Designing a nanobody against an acyl carrier protein

The target, acyl carrier protein from Pseudomonadota: MMSIIEELQPIFRSVFEDTGLIVTREMSANDVENWDSLNHITLIVEIELHTGLTLTTEDLMNLANVGDFIDMLESKGFIPNGAG

The starting nanobody, numbered sequentially along its chain: QVQLVESGGGLVQAGDSLRLSCAASGRYSDIGAMGWFRQAPGKERERVASIDVNDGRTDYADSVKGRFTISRDNAKRTLYLQMNTLKPEDTAVYYCAAVLPNYSMYWGQGTQVTVSS

All structures and binding effects described here are computed, not measured.

What do the nanobody substitutions Y103K and Y106A, both in CDR3, do to the starting sequence?

Result: The variant is a poorer predicted binder. Tyr103 lies against target Ala29, Trp35, Asp36 and His40 and hydrogen-bonds to the Trp35 backbone; lysine keeps only Ala29 and His40. Ala106 hardly reaches target Thr57, and the neighbouring Trp107 loses part of its hold. Either lost ring could be responsible.

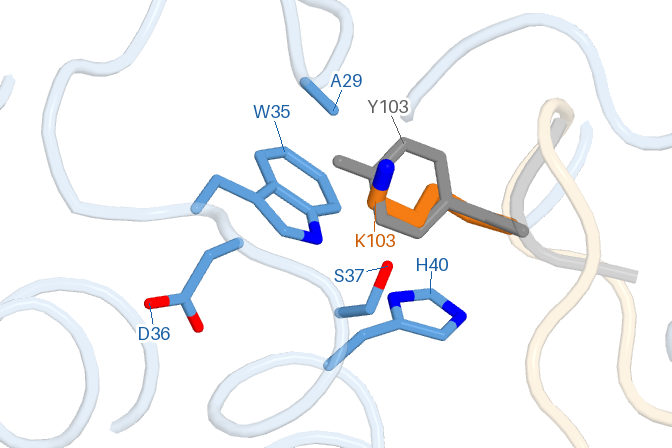
Y103K near target Ala29, Trp35, Asp36 and His40, with the old side chain gray, the new one orange and target residues blue. These views use one predicted model apiece and draw its polar contacts as dashes; the text follows the consensus of the predictions, so the two can differ.

How does M105A, in CDR3, affect the parent sequence?

Result: Computed binding goes down sharply. Met105 rests on the target's helical residues Ile44 and Leu60, and with alanine no reliable complex emerges. A methyl group is probably too short to cover this hydrophobic patch.

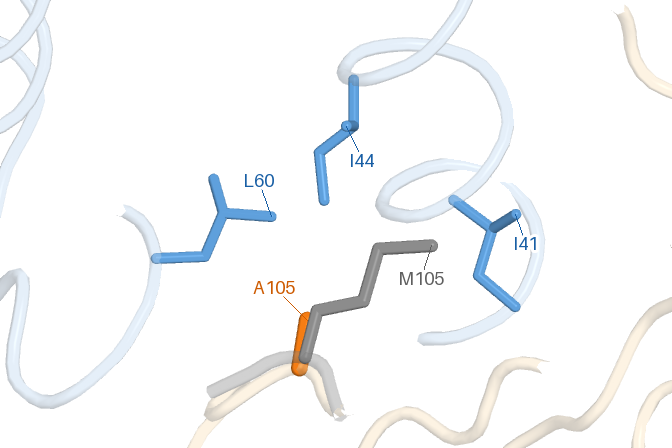
M105A beside target Ile41, Ile44 and Leu60.

What follows from Y106F, which removes a hydroxyl?

Result: The predicted effect is positive. Phenylalanine keeps tyrosine's contact with target Thr57 and adds Met61, whose nonpolar side chain may prefer a plain ring. Nearby, the nanobody's Asn102 gains a hydrogen bond to target Asn62, and Met105 a backbone-to-backbone bond with target Leu60. Y106F joins the parent sequence.

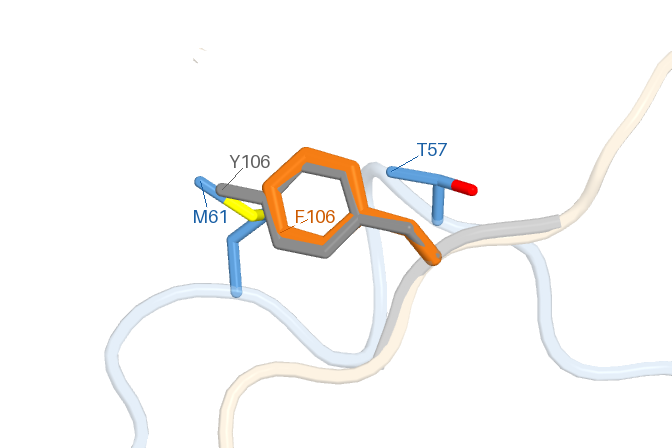
Y106F with target Thr57 and Met61.

What happens when D52T and D59V in CDR2 accompany Y103L?

Result: This combination is expected to hurt badly. Thr52 removes a negative charge close to target Asp36, and Val59 meets target Leu38, both seemingly helpful. However, Leu103 cannot make tyrosine's hydrogen bond to target Trp35, the nanobody's Arg57 leaves Leu38, and the bonds gained with Y106F disappear. This variant alone cannot apportion the blame.

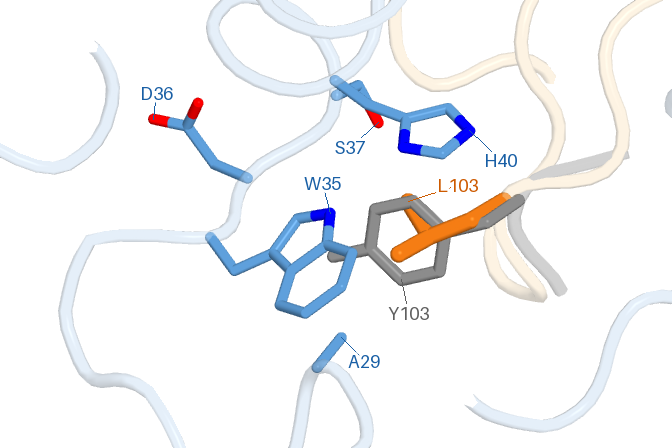
Y103L among target Ala29, Trp35, Asp36, Ser37 and His40.

How does CDR3 respond to V99S, L100I and Y103H together?

Result: The variant is a much poorer predicted binder and has no dependable placement. In the parent, Val99 sits against target Ser37, His40 and Ile41, while Leu100 only grazes Ser37. Polar serine may suit that snug site badly, though the smaller ring at 103 could also contribute.

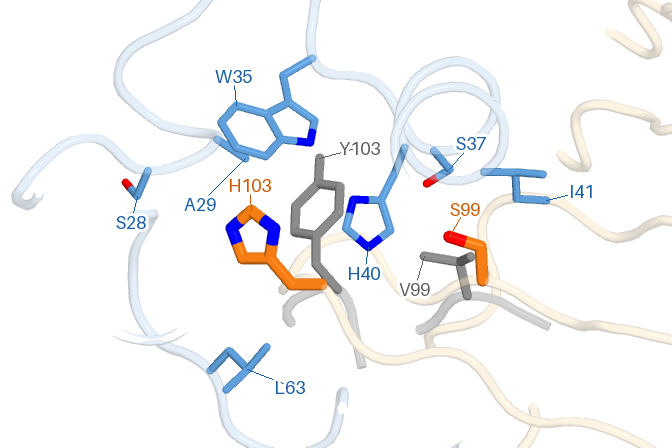
Y103H and V99S near target Ala29, Trp35, Ser37, His40 and Ile41.

What does Y103L do alone?

Result: Computed binding is about the same, and the parent stays. Leucine covers target Ala29, Trp35 and His40 and keeps the backbone bond to His40. Tyrosine's bond to Trp35 thus appears dispensable, as does the Asn102 bond, which also goes. The earlier loss with D52T and D59V therefore probably involves those substitutions.

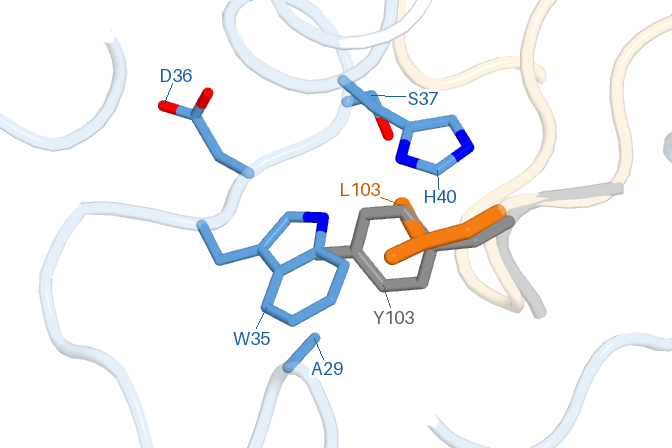
Y103L on its own, near target Ala29, Trp35 and His40.

What is the effect of G32A in CDR1, N54G in CDR2 and F106Y?

Result: Computed binding goes down. The edited positions show little change: residue 32 still brushes target Ser37, residue 54 has no lasting contact, and Tyr106 touches target Thr57 and Met61. Elsewhere, the nanobody's Ala33 and Ser50 lose target Leu38 and Ile41, respectively. Undoing Y106F plausibly contributes, but exchanging glycines may also reshape the loops.

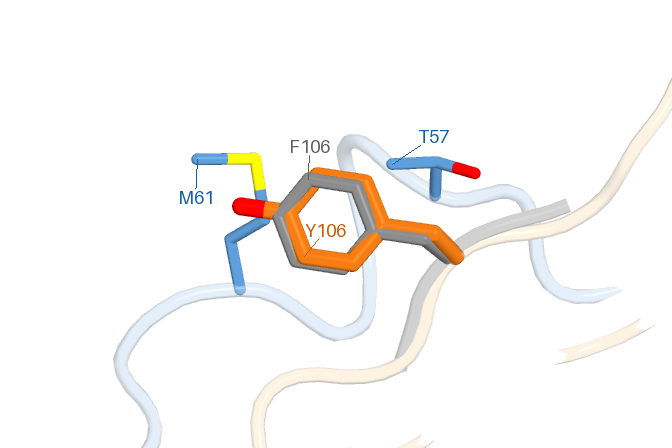
F106Y beside target Thr57 and Met61.

How does the CDR2 pair T58N and D59F compare with the parent?

Result: It is a better predicted binder. Asn58 just reaches target Leu38, Phe59 makes no persistent contact, and framework Arg47 now leans on target Thr42. These changes explain little, although removing an aspartate might help against an acidic target. Both substitutions are carried forward.

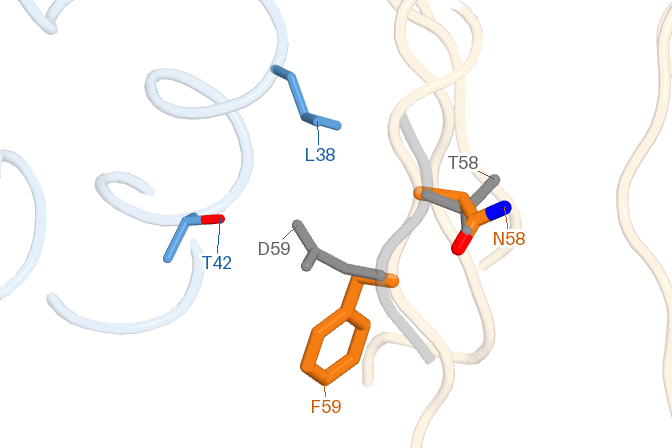
D59F and T58N near target Leu38 and Thr42.

What happens with V99N and M105W?

Result: The predicted effect is strongly negative, with no trustworthy binding pose. Asparagine brings a polar amide to where valine met target Ile41, and tryptophan brings a rigid double ring to where methionine met target Ile44 and Leu60. Either could disrupt the hydrophobic centre of the interface.

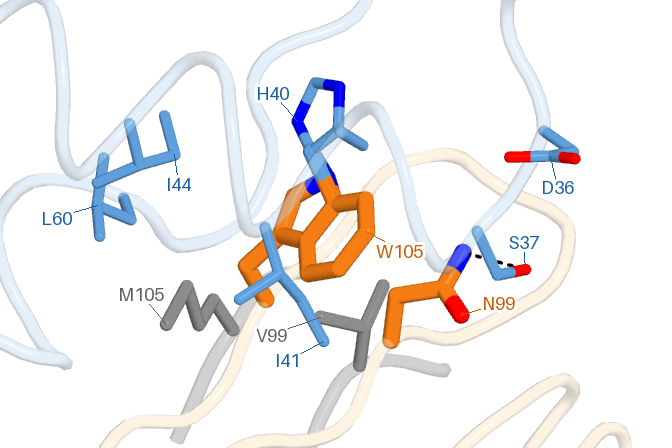
M105W and V99N with target His40, Ile41, Ile44 and Leu60.

What about V99F with S104D?

Result: Computed binding drops steeply, and the nanobody's position becomes uncertain. Phenylalanine may be too large for valine's place against the target helix. Ser104 touches target Met61 and bonds to the Asn62 backbone, where a charged aspartate might be unwelcome. The two effects cannot be separated.

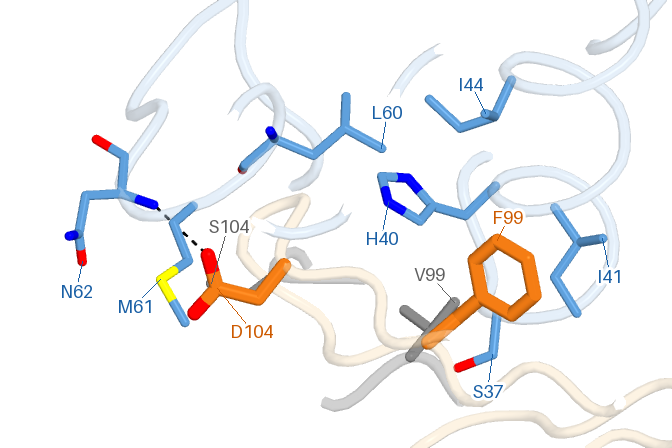
V99F and S104D near target Ser37, His40, Ile41, Met61 and Asn62.

How do A33G in CDR1, Y103P and S104T fare?

Result: They are expected to hurt considerably. Gly33 loses alanine's contact with target Leu38. Pro103 leaves target Ala29 and His40 for Ala64 and Asn65, and Thr104 bonds to the backbone of target Leu63 instead of Asn62. The shifted pose may reflect proline, which restricts the loop and lacks a backbone hydrogen to donate.

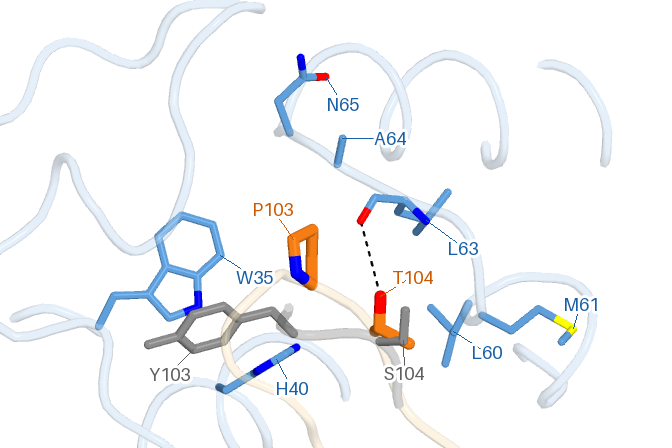
Y103P and S104T near target Trp35, His40, Met61, Leu63 and Ala64, with the parent laid onto the variant's pose.

What does P101V do in CDR3?

Result: The predicted effect is neutral, so the parent is unchanged. Proline has no regular target contact and valine merely skims target Ser37, suggesting that this position lies at the margin of the interface.

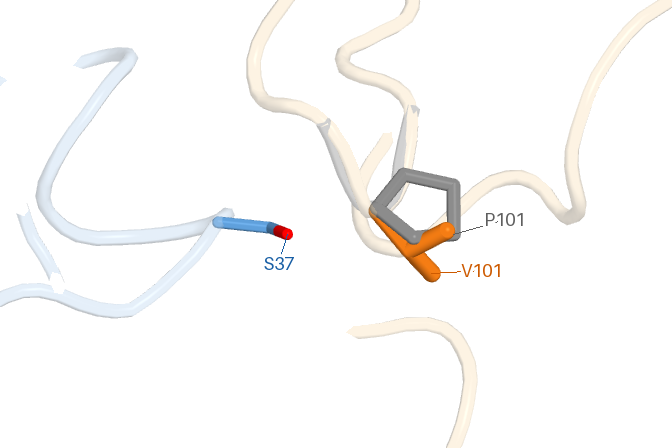
P101V near target Ser37.

What comes of combining D52L and L100S?

Result: The variant is a far poorer predicted binder, without a reliable docked structure. Asp52 touches target Leu38 and sits near the like charge of target Asp36, so leucine might seem a natural fit. Since Leu100 hardly contacts the target, one possibility is that Asp52 supports the shape of CDR2, though neither substitution is isolated.

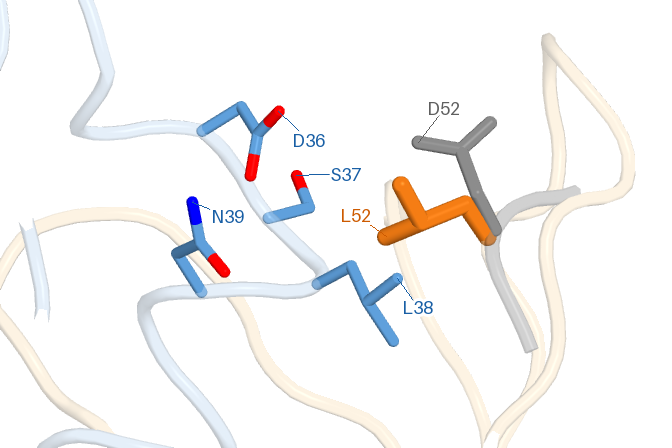
D52L near target Asp36, Ser37 and Leu38, with the variant laid onto the parent's pose.

How does L100T alone compare?

Result: Computed binding holds level, and the parent is kept. Threonine, like leucine, only grazes target Ser37. Tolerance of a small polar residue here adds to the suspicion that D52L drove the preceding loss.

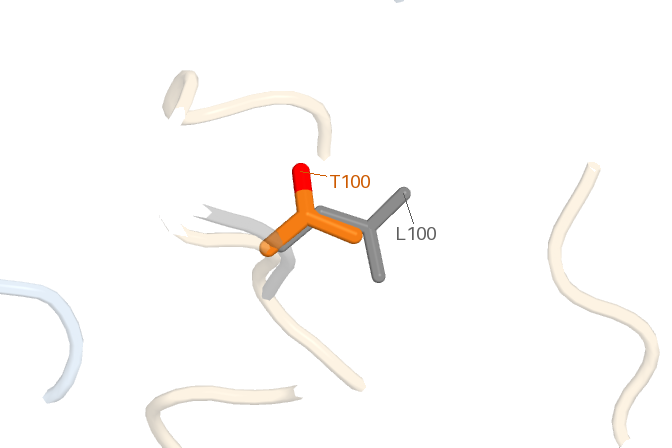
L100T, with no target residue close enough to draw.

What do N58R, V99L and F106S do together?

Result: Their predicted effect is heavily negative, and no convincing complex forms. Leucine changes the shape presented to target Ser37, His40 and Ile41, serine removes the ring lying on target Thr57 and Met61, and arginine adds charge at the periphery. The first two changes seem the likelier causes.

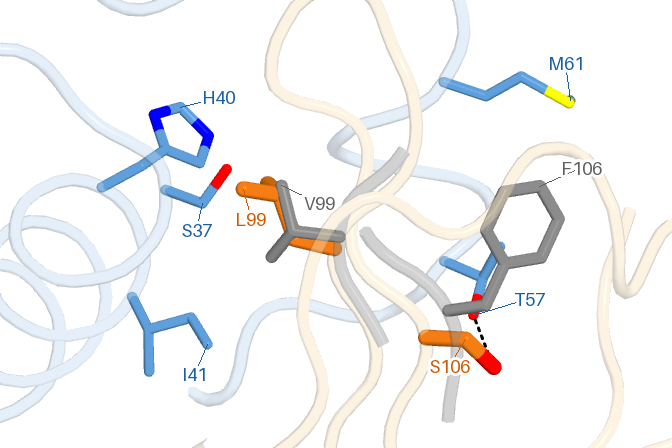
V99L and F106S with target Ser37, His40, Ile41, Thr57 and Met61.

How does the parent respond to A33P and Y103R?

Result: Computed binding goes far down, leaving the pose unresolved. Proline may distort CDR1 where Ala33 fits against target Ser37 and Leu38. Arginine could in principle pair with target Asp36, but it gives up the ring that spreads over target Trp35 and His40.

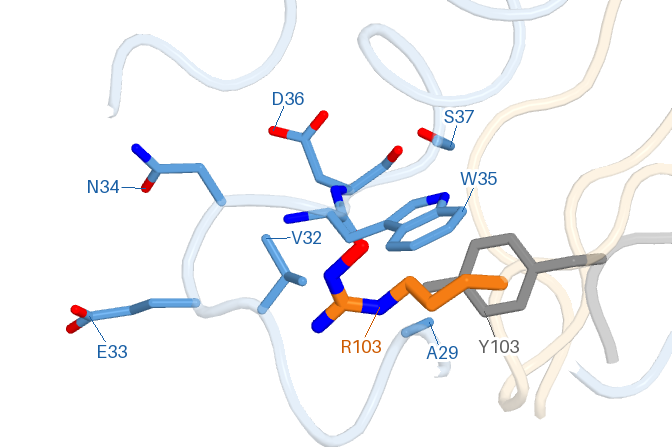
Y103R near target Ala29, Glu33, Trp35 and Asp36.

What is the effect of F59H?

Result: It is expected to make little difference, and Phe59 stays. Neither ring makes lasting contact with the target, so the earlier gain probably does not depend on phenylalanine itself.

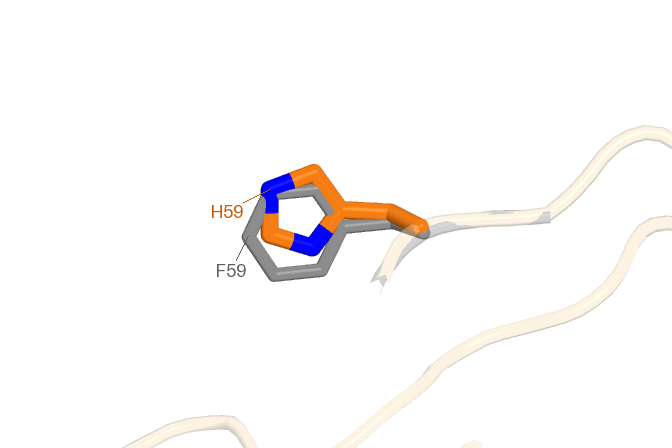
F59H, with no target residue within drawing range.

What does M105W do by itself?

Result: It is expected to hurt. Tryptophan still covers target Ile44 and Leu60 and adds Ile41, but the backbone bond to Leu60 gives way to one with target Thr57. The nanobody's Phe37 loses Ile41, and Tyr103 its backbone bond to target His40, suggesting crowding. This loss is milder than with V99N included, which implicates that substitution too.

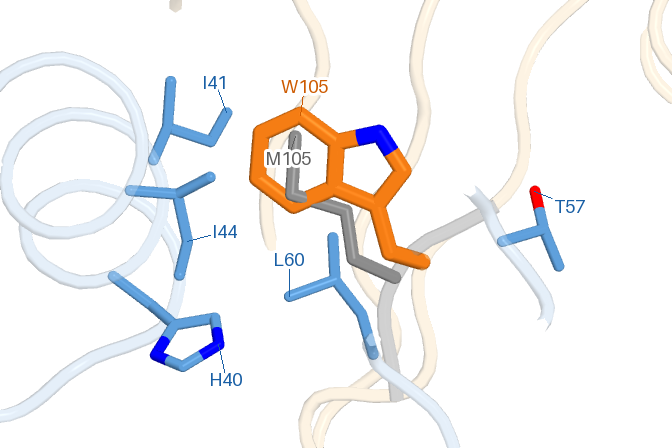
M105W among target His40, Ile41, Ile44, Thr57 and Leu60.

What happens when L100T, P101V and S104N are combined?

Result: Computed binding goes up, and all three are kept. The Thr100 backbone now hydrogen-bonds to target Ser37, and Asn104 retains serine's contacts with target Met61 and the Asn62 backbone. Hydrogen bonds from the nanobody's Asn102, Tyr103 backbone and Met105 backbone are lost, so contacts alone do not explain the gain. L100T and P101V were each neutral, pointing to S104N or to a joint effect on the loop.

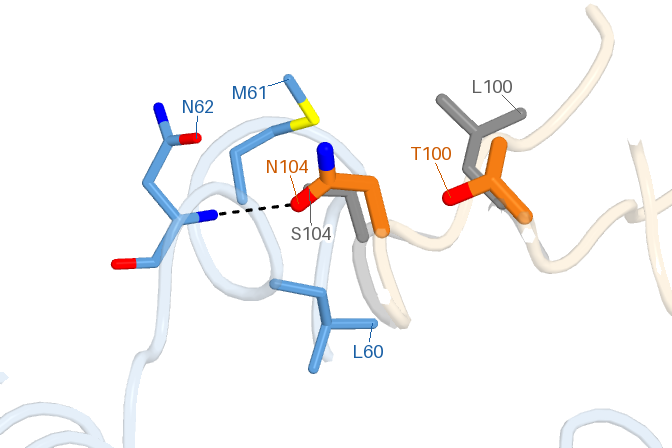
S104N and L100T, with target Leu60, Met61 and Asn62.

This variant is the best overall, a far better predicted binder than the start, with a confidently modelled interface. It carries T58N, D59F, L100T, P101V, S104N and Y106F: QVQLVESGGGLVQAGDSLRLSCAASGRYSDIGAMGWFRQAPGKERERVASIDVNDGRNFYADSVKGRFTISRDNAKRTLYLQMNTLKPEDTAVYYCAAVTVNYNMFWGQGTQVTVSS

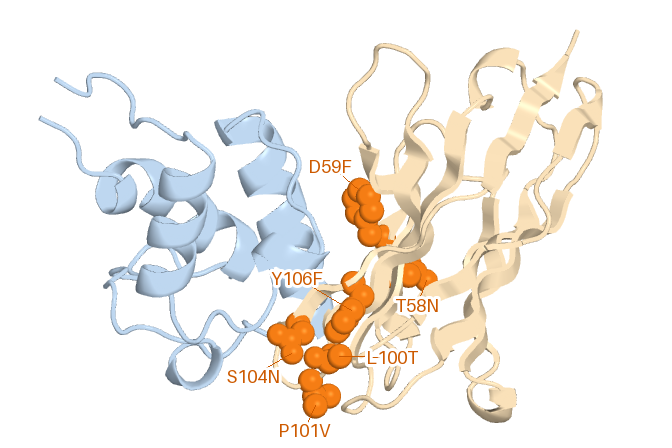
The final complex, with the target pale blue, the nanobody pale orange and side chains that differ from the start as orange spheres.

The predictions favor a binder that covers the target's hydrophobic helical face with closely fitted side chains. Met105 suits target Ile44 and Leu60, where alanine seems too small and tryptophan too bulky. Compact, nonpolar Val99 suits target Ser37, His40 and Ile41; every variant replacing it fares much worse, though each has other substitutions. Phenylalanine is preferred at 106, over target Thr57 and Met61. Position 103 accepts tyrosine or leucine against target Trp35 and His40, and a neutral polar residue at 104 reaches the target's Asn62 backbone.

Around this centre, the nanobody's Phe37 and Trp107 supply packing, while Arg45 and Arg57 form salt bridges with target Glu48 and Asp36, though none of these was varied. Positions 59, 100 and 101 allow some freedom. On the evidence of combined substitutions, the predictions argue against positive charge or proline at 103, against replacing Ala33, and against removing Asp52 merely because it lies near a like charge.